The starting design is an 83-residue helical minibinder against the bacterial copper chaperone CopZ, and it lays its first helix across the target's strands.

Target: MKSQIHLCQADIPTEILVFKTNLATKKRGKAAGHILNQNSSIVEWSIDMEDIDNVLRIVTSGNISEYQIIKMLRTNGFLCEILLD

Starting design: NPNSPAGRAALAEMARRRARLMFHIRVAEFGIMVWQHRAGLLSLREIEEFLAMMREEFRDYAELFAGDYRKLEEKIEELRRAQ

Predicted structure:
């Protein structure tokens, strides 16, 4: 029996996106996480709730843009913008 | 006046904010390395070396990121136990 090795493009991390948000509570973080988990282009995410900007870090497969993530979260009632220095 | 106490404080805050941004990027890069490790593409030693490089890069901000480093170290230990 011979198996075929192939990589799923949706699972390969290619971009890092970092956002300022209002995900300051576990409840908001869980709700936003549920939304993020539904998108196959998002490989991994994490939230630093202790950060003054409640920083959201997202690793994508490259098939979703910063604008699309911002729009997705804003449509669901969360504040989200590109983190600037 | 950048040499005034207020000016020096403003410059220090700008540097701190830039360090915070870069640190968040490095944390995300660490996450990619964990993914690569689980896929068999990267050794745990390479992840440990990356964390050491982070500690040197942000040496002037060690207290600021101490809690974050604890979490990253816990992830490394978790990976070590899984092999």
């Amino acid at each position: 029996m011979k198996s075929q090795i192939h990589l799923c493009q949706a699972d390969i991390p290619t971009e890092i996106l970092v956002f300022k948000t209002n995900l300051a509570t576990k409840k908001r973080g869980k709700a936003a996480g549920h939304i993020l988990n539904q998108n196959s282009s998002i490989v991994e995410w994490s939230i630093d709730m202790e950060d003054i900007d409640n920083v959201l870090r997202i690793v994508t497969s490259g098939n979703i843009s910063e604008y699309q993530i911002i729009k997705m979260l804003r449509t669901n009632g969360f504040l989200c913008e590109i983190l600037l220095d | 006046n950048p040499n005034s106490p207020a000016g020096r404080a403003a410059l220090a805050e700008m540097a701190r904010r830039r360090a915070r941004l870069m640190f968040h990027i490095r944390v995300a890069e660490f996450g990619i390395m964990v993914w690569q490790h689980r896929a068999g593409l990267l050794s745990l030693r390479e992840i440990e070396e990356f964390l050491a490089m982070m500690r040197e890069e942000f040496r002037d901000y060690a207290e600021l990121f101490a809690g974050d480093y604890r979490k990253l170290e816990e992830k490394i230990e978790e990976l070590r136990r899984a092999q």

Binder H24 sits against target D48, V55 and R57 and hydrogen-bonds to D51 and R57. Further along the helix, binder A28, E29 and I32 gather around target I16, while binder R18 and R20 form salt bridges with target aspartates. All structures and binding outcomes here come from computation, with no experimental measurement behind them. Each round edits the parent sequence, meaning the best design so far.

## Round 1

What do R20N and H24F do to the starting design?

Prediction: The variant comes out behind. Asparagine lacks the charge R20 uses to pair with target D51 and D53, and phenylalanine cannot make the hydrogen bonds of H24. Either loss could matter, but the variant cannot be placed reliably, so its contacts are unknown.

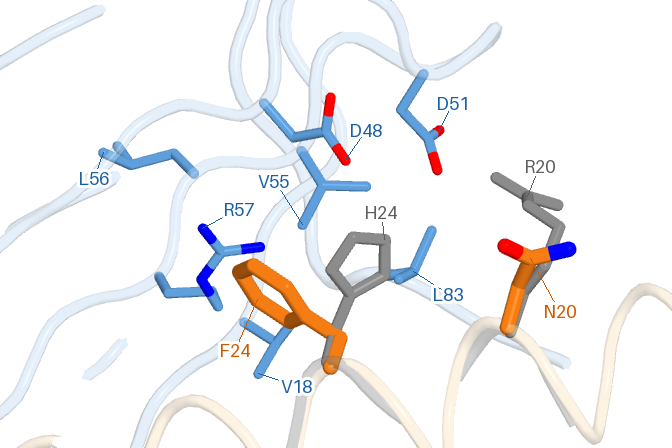
H24F and R20N on the parent's pose, with old side chains gray, new ones orange, and target residues including D51 and R57 blue. In every panel, a dashed line is a polar contact in that particular model; only those that persist from model to model count as bonds in the text.

## Round 2

How do H24M and W35R fare together?

Prediction: This is expected to be a weaker binder. Methionine gives up histidine's hydrogen-bonding ring, and arginine replaces a tryptophan resting on target D11 and P13. Without a dependable model of the complex, the cost cannot be assigned to either.

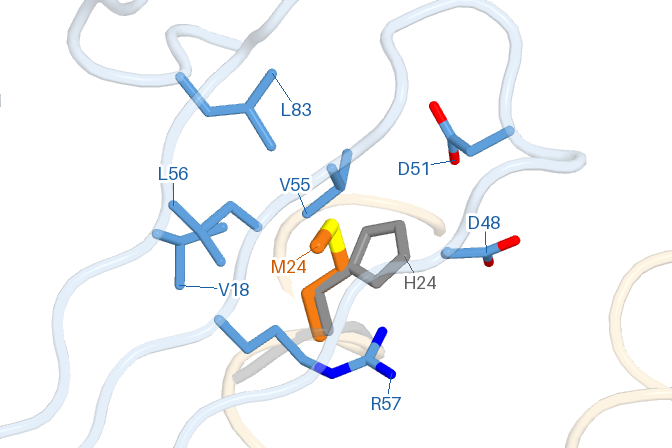
H24M on the parent's pose, near target D48, D51 and R57.

## Round 3

What follows from R18I with I25L?

Prediction: Predicted affinity decreases. Isoleucine cannot keep the salt bridge from R18 to target D85, whereas I25 only grazes target I16 and V18. The new arrangement is uncertain and the cause unresolved.

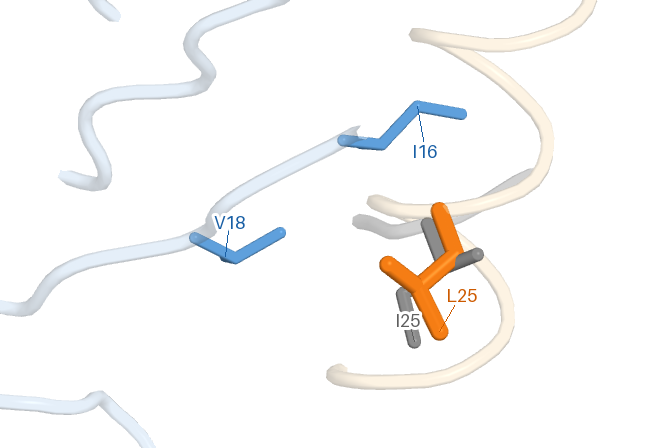
I25L beside target I16 and V18.

## Round 4

R17Q and D68N each remove a charge. What is the effect?

Prediction: The pair falls behind the parent sequence. Neutralizing D68 should ease repulsion from target D48, and R17 merely brushes target L84 and D85. These contacts do not explain the result, and the variant has no trustworthy placement.

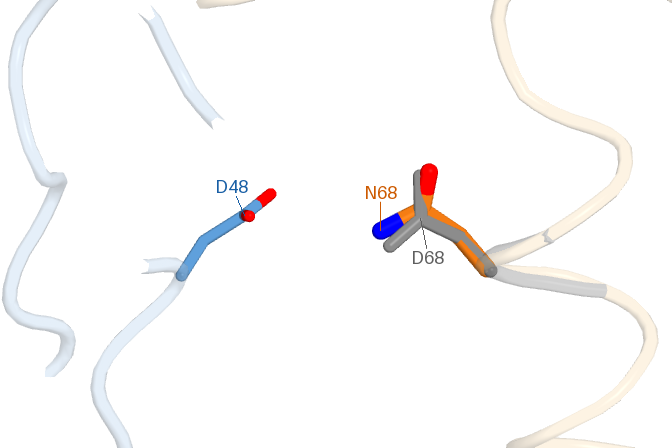
D68N on the parent's pose, next to target D48.

## Round 5

How does the design respond to H24Y and A28V?

Prediction: A weaker binder is expected. Both edits add bulk, one where H24 meets target V55 and R57, the other where A28 meets target I16. Crowding or lost hydrogen bonds are plausible causes, though no reliable structure confirms them.

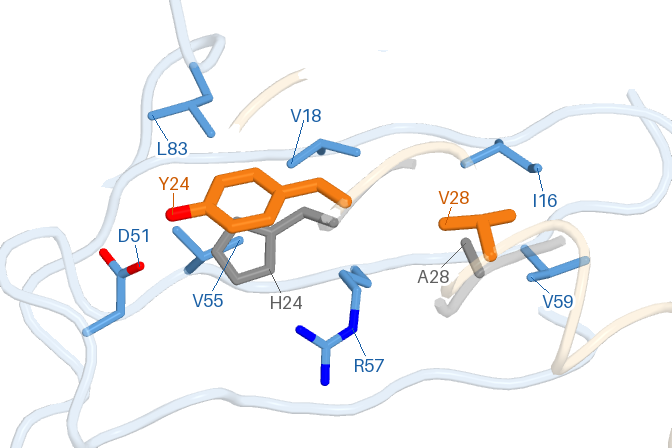
H24Y and A28V on the parent's pose, with target I16, V55 and R57.

## Round 6

Where do R17Y and E29D leave the design?

Prediction: It ends up behind. R17 is peripheral, while E29 lies against target I16. Aspartate is shorter and less suited to a helix, which may contribute, but the variant's binding geometry is undetermined.

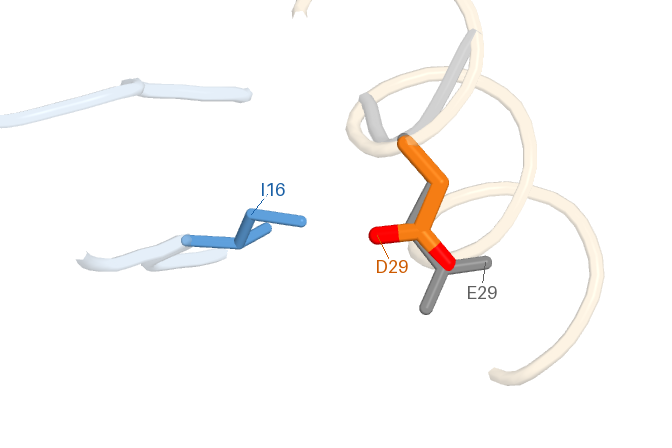
E29D on the parent's pose, beside target I16.

## Round 7

What happens with R20Q and I32L?

Prediction: Computed affinity decreases. Glutamine cannot form salt bridges with target D51 and D53, and leucine reshapes a side chain fitted against target P13, I16 and V59. Both are possible causes, with the new contacts unknown.

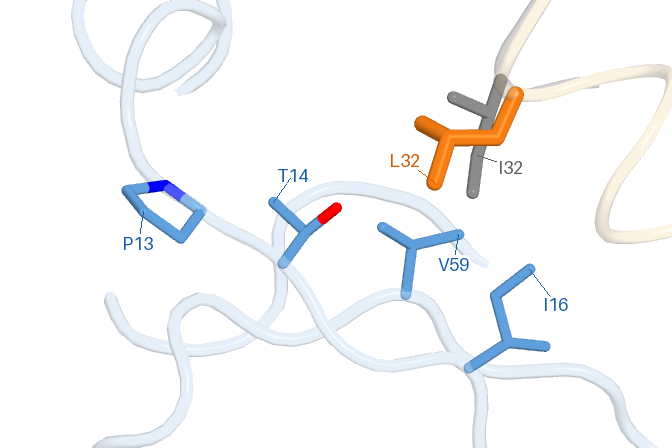
I32L among target P13, T14, I16 and V59.

## Round 8

R20I and A28L add hydrophobic side chains. How does the variant compare?

Prediction: It comes out behind. No clear binding mode emerges, but isoleucine would leave target D51 and D53 without their arginine partner, and leucine may be too large beside target I16.

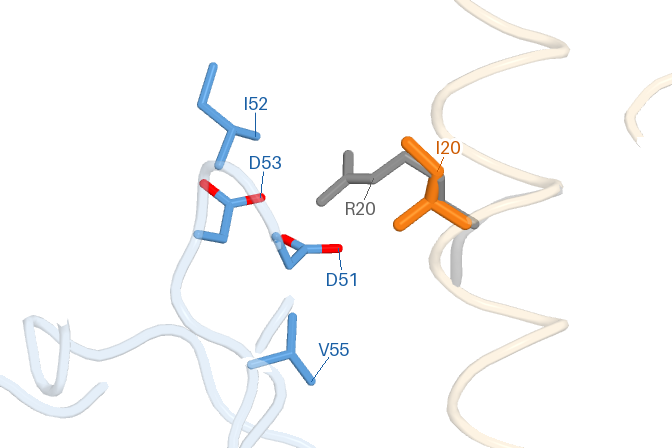
R20I on the parent's pose, facing target D51, I52 and D53.

## Round 9

What is the result of R18N plus V27T?

Prediction: The variant is expected to bind more weakly. Asparagine removes the charge facing target D85, and threonine puts a hydroxyl where valine leans on target R57. The modelled complex is too uncertain to separate these effects.

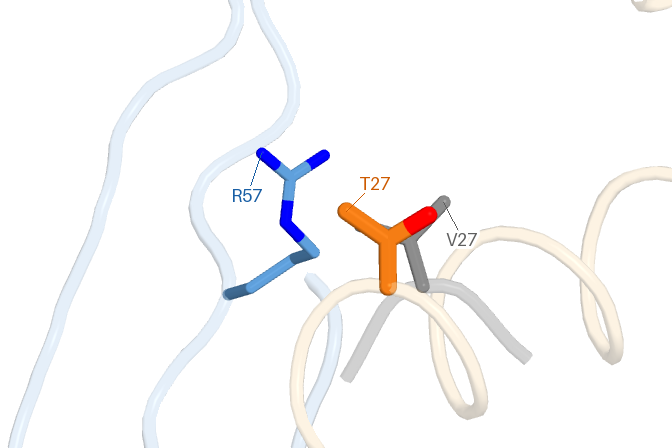
V27T next to target R57.

## Round 10

H24A shrinks one side chain and G31Y adds another. What results?

Prediction: There is a decrease in predicted affinity. Alanine cannot reproduce the packing and hydrogen bonds of H24, and tyrosine needs room where glycine just skims target E44. Either might explain why no convincing fit appears.

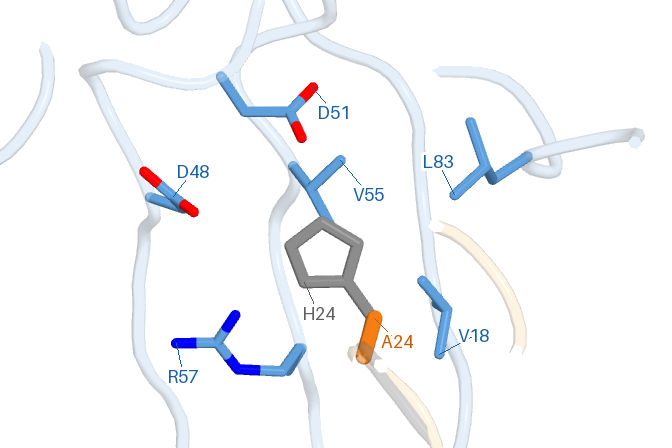
H24A on the parent's pose, near target D48, D51, V55 and R57.

## Round 11

What do R18K and W35R do together?

Prediction: The variant comes out ahead and becomes the parent sequence. R35 trades tryptophan's contacts with target D11 and P13 for packing and a salt bridge with target E44. K18 loses the bridge to target D85 and finds no lasting partner. Elsewhere, binder I25 gains target M1, binder E29 hydrogen-bonds to target S3, and binder I32 leaves target P13.

The E44 pairing is a plausible source of the gain. However, W35R also appears in the unfavorable round 2, so any benefit does not guarantee a better design.

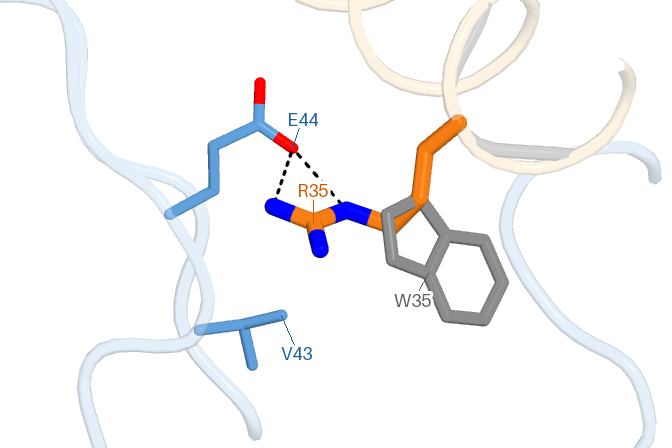
W35R beside target V43 and E44, with the old binder laid onto the new pose.

## Round 12

How do R45G and F50H, both in the second helix, affect the design?

Prediction: Modelled affinity is essentially unchanged, so the parent sequence stays. Binder position 45 has no steady partner before or after, and F50H gives up only a glancing touch on target I5. Binder E29 also loses its packing against target S3, apparently at little cost.

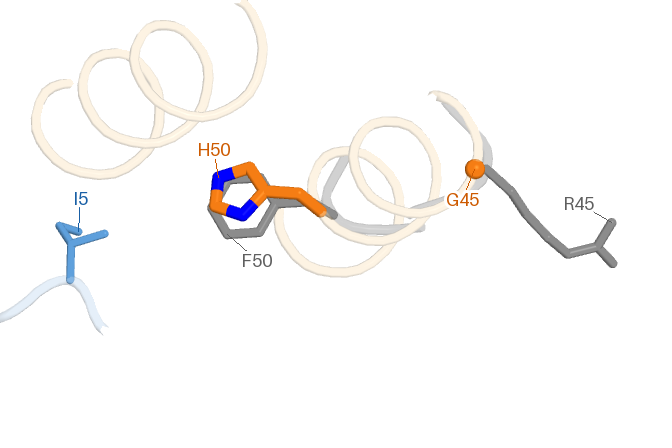
F50H and R45G, shown with target I5.

## Round 13

What comes of L21M and E29Q?

Prediction: This variant is expected to be a weaker binder. M21 keeps target L83 but exchanges V18 for L84. Q29 retains target I16 while losing S3 and I5, and binder I25 loses target M1. Leucine's branched shape may suit the hydrophobic patch at target V18 better, though neither edit is tested alone.

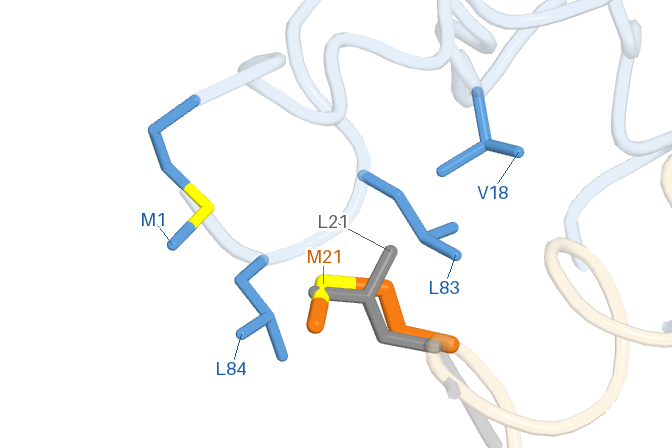
L21M with target M1, V18, L83 and L84.

## Round 14

How does the parent sequence respond to Q36H and K71Y?

Prediction: Predicted affinity decreases sharply. Q36 rests on target L7, and K71, in the third helix, makes a salt bridge with target E50 that tyrosine cannot. Losing that charge may matter, but the variant's position on the target is unresolved.

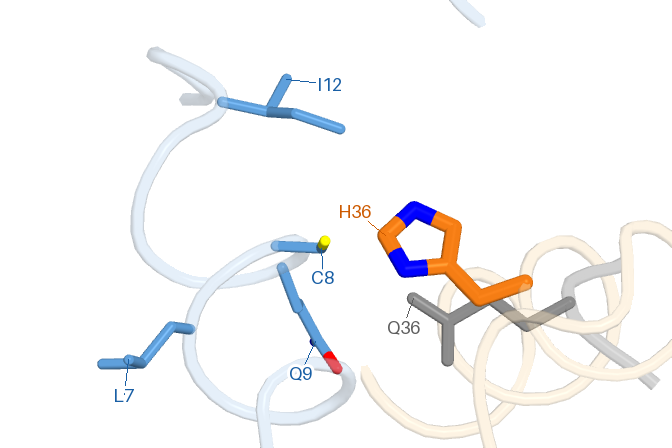
Q36H near target L7, C8, Q9 and I12.

## Round 15

What is the effect of R20K with A28Q?

Prediction: The pair comes out far behind. Lysine stays positive but may not span target D51 and D53 as arginine's broad tip does. Glutamine may crowd the space alanine occupies against target I16 and R57. No dependable structure is available to check either idea.

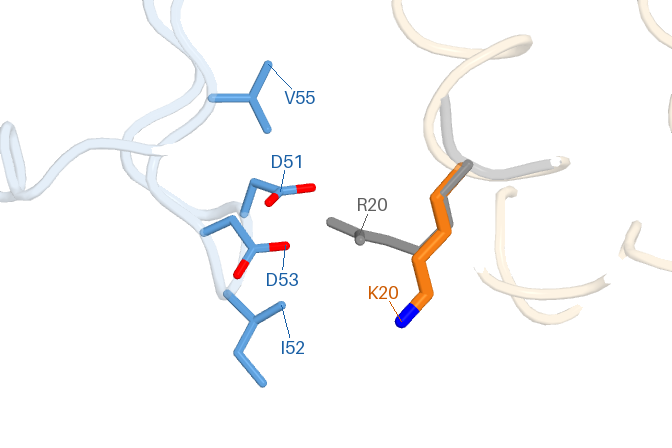
R20K on the parent's pose, facing target D51 and D53.

## Round 16

Where do E29L and D68K take the design?

Prediction: It is expected to be a much stronger binder, and both edits enter the parent sequence. K68 replaces a negative charge near target D48 with salt bridges to D48 and D51. L29 keeps target I16, a suitable hydrophobic partner, but loses S3 and I5, while binder I25 loses target M1. Turning repulsion into attraction is a likely explanation, although the two contributions cannot be separated.

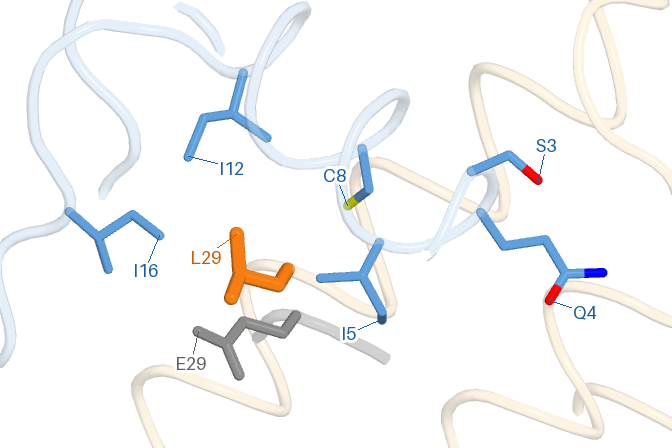
E29L with target S3, I5 and I16.

## Round 17

What happens with K18R and K68H?

Prediction: The variant falls far behind, and neither edit is kept. Histidine, mostly uncharged at neutral pH, replaces the salt bridges to target D48 and D51 with a hydrogen bond to D48. Binder position 18 goes from grazing target L84 to having no stable contact. This suggests that the charge at binder position 68 matters, without isolating it.

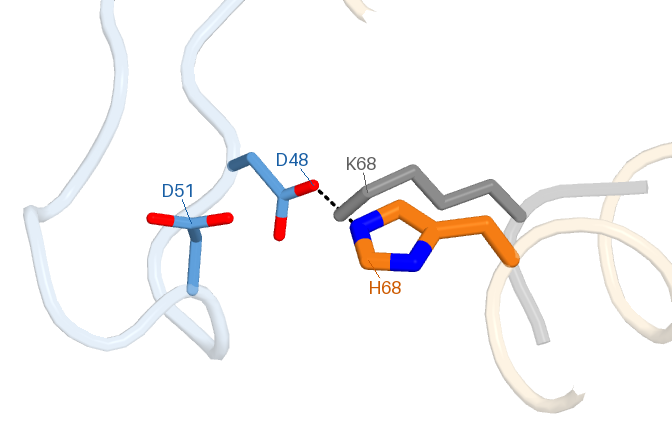
K68H beside target D48 and D51.

## What the predictions favor

The best design overall comes from round 16. It carries R18K, E29L, W35R and D68K, has a confidently modelled interface, and is predicted to bind far more strongly than the start.

Final design: NPNSPAGRAALAEMARRKARLMFHIRVALFGIMVRQHRAGLLSLREIEEFLAMMREEFRDYAELFAGKYRKLEEKIEELRRAQ

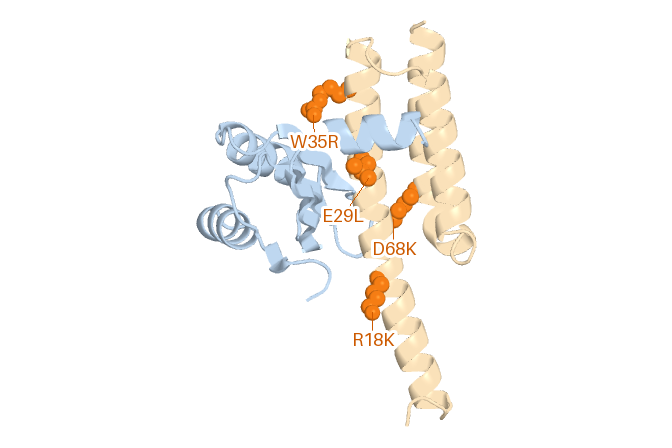
The final complex, with the target pale blue, the binder pale orange, and side chains that differ from the start as orange spheres.

Because edits come in pairs, preferences at single positions are inferences. The predictions favor positive side chains facing the target's acidic residues: binder R20 at target D51 and D53, K68 at D48 and D51, K71 at E50, and R35 at E44. At the center they favor binder H24, which combines packing with hydrogen bonds to target D51 and R57.

Around it, the models favor nonpolar side chains: binder L21 on target V18, L83 and L84; binder I25, L29 and a small A28 on target I16; binder V27 on target R57; and binder I32 on target V59. On the binder, the predictions argue against replacing H24 or R20, even with similar residues, enlarging A28, or giving up the positive charge at position 68 or 71.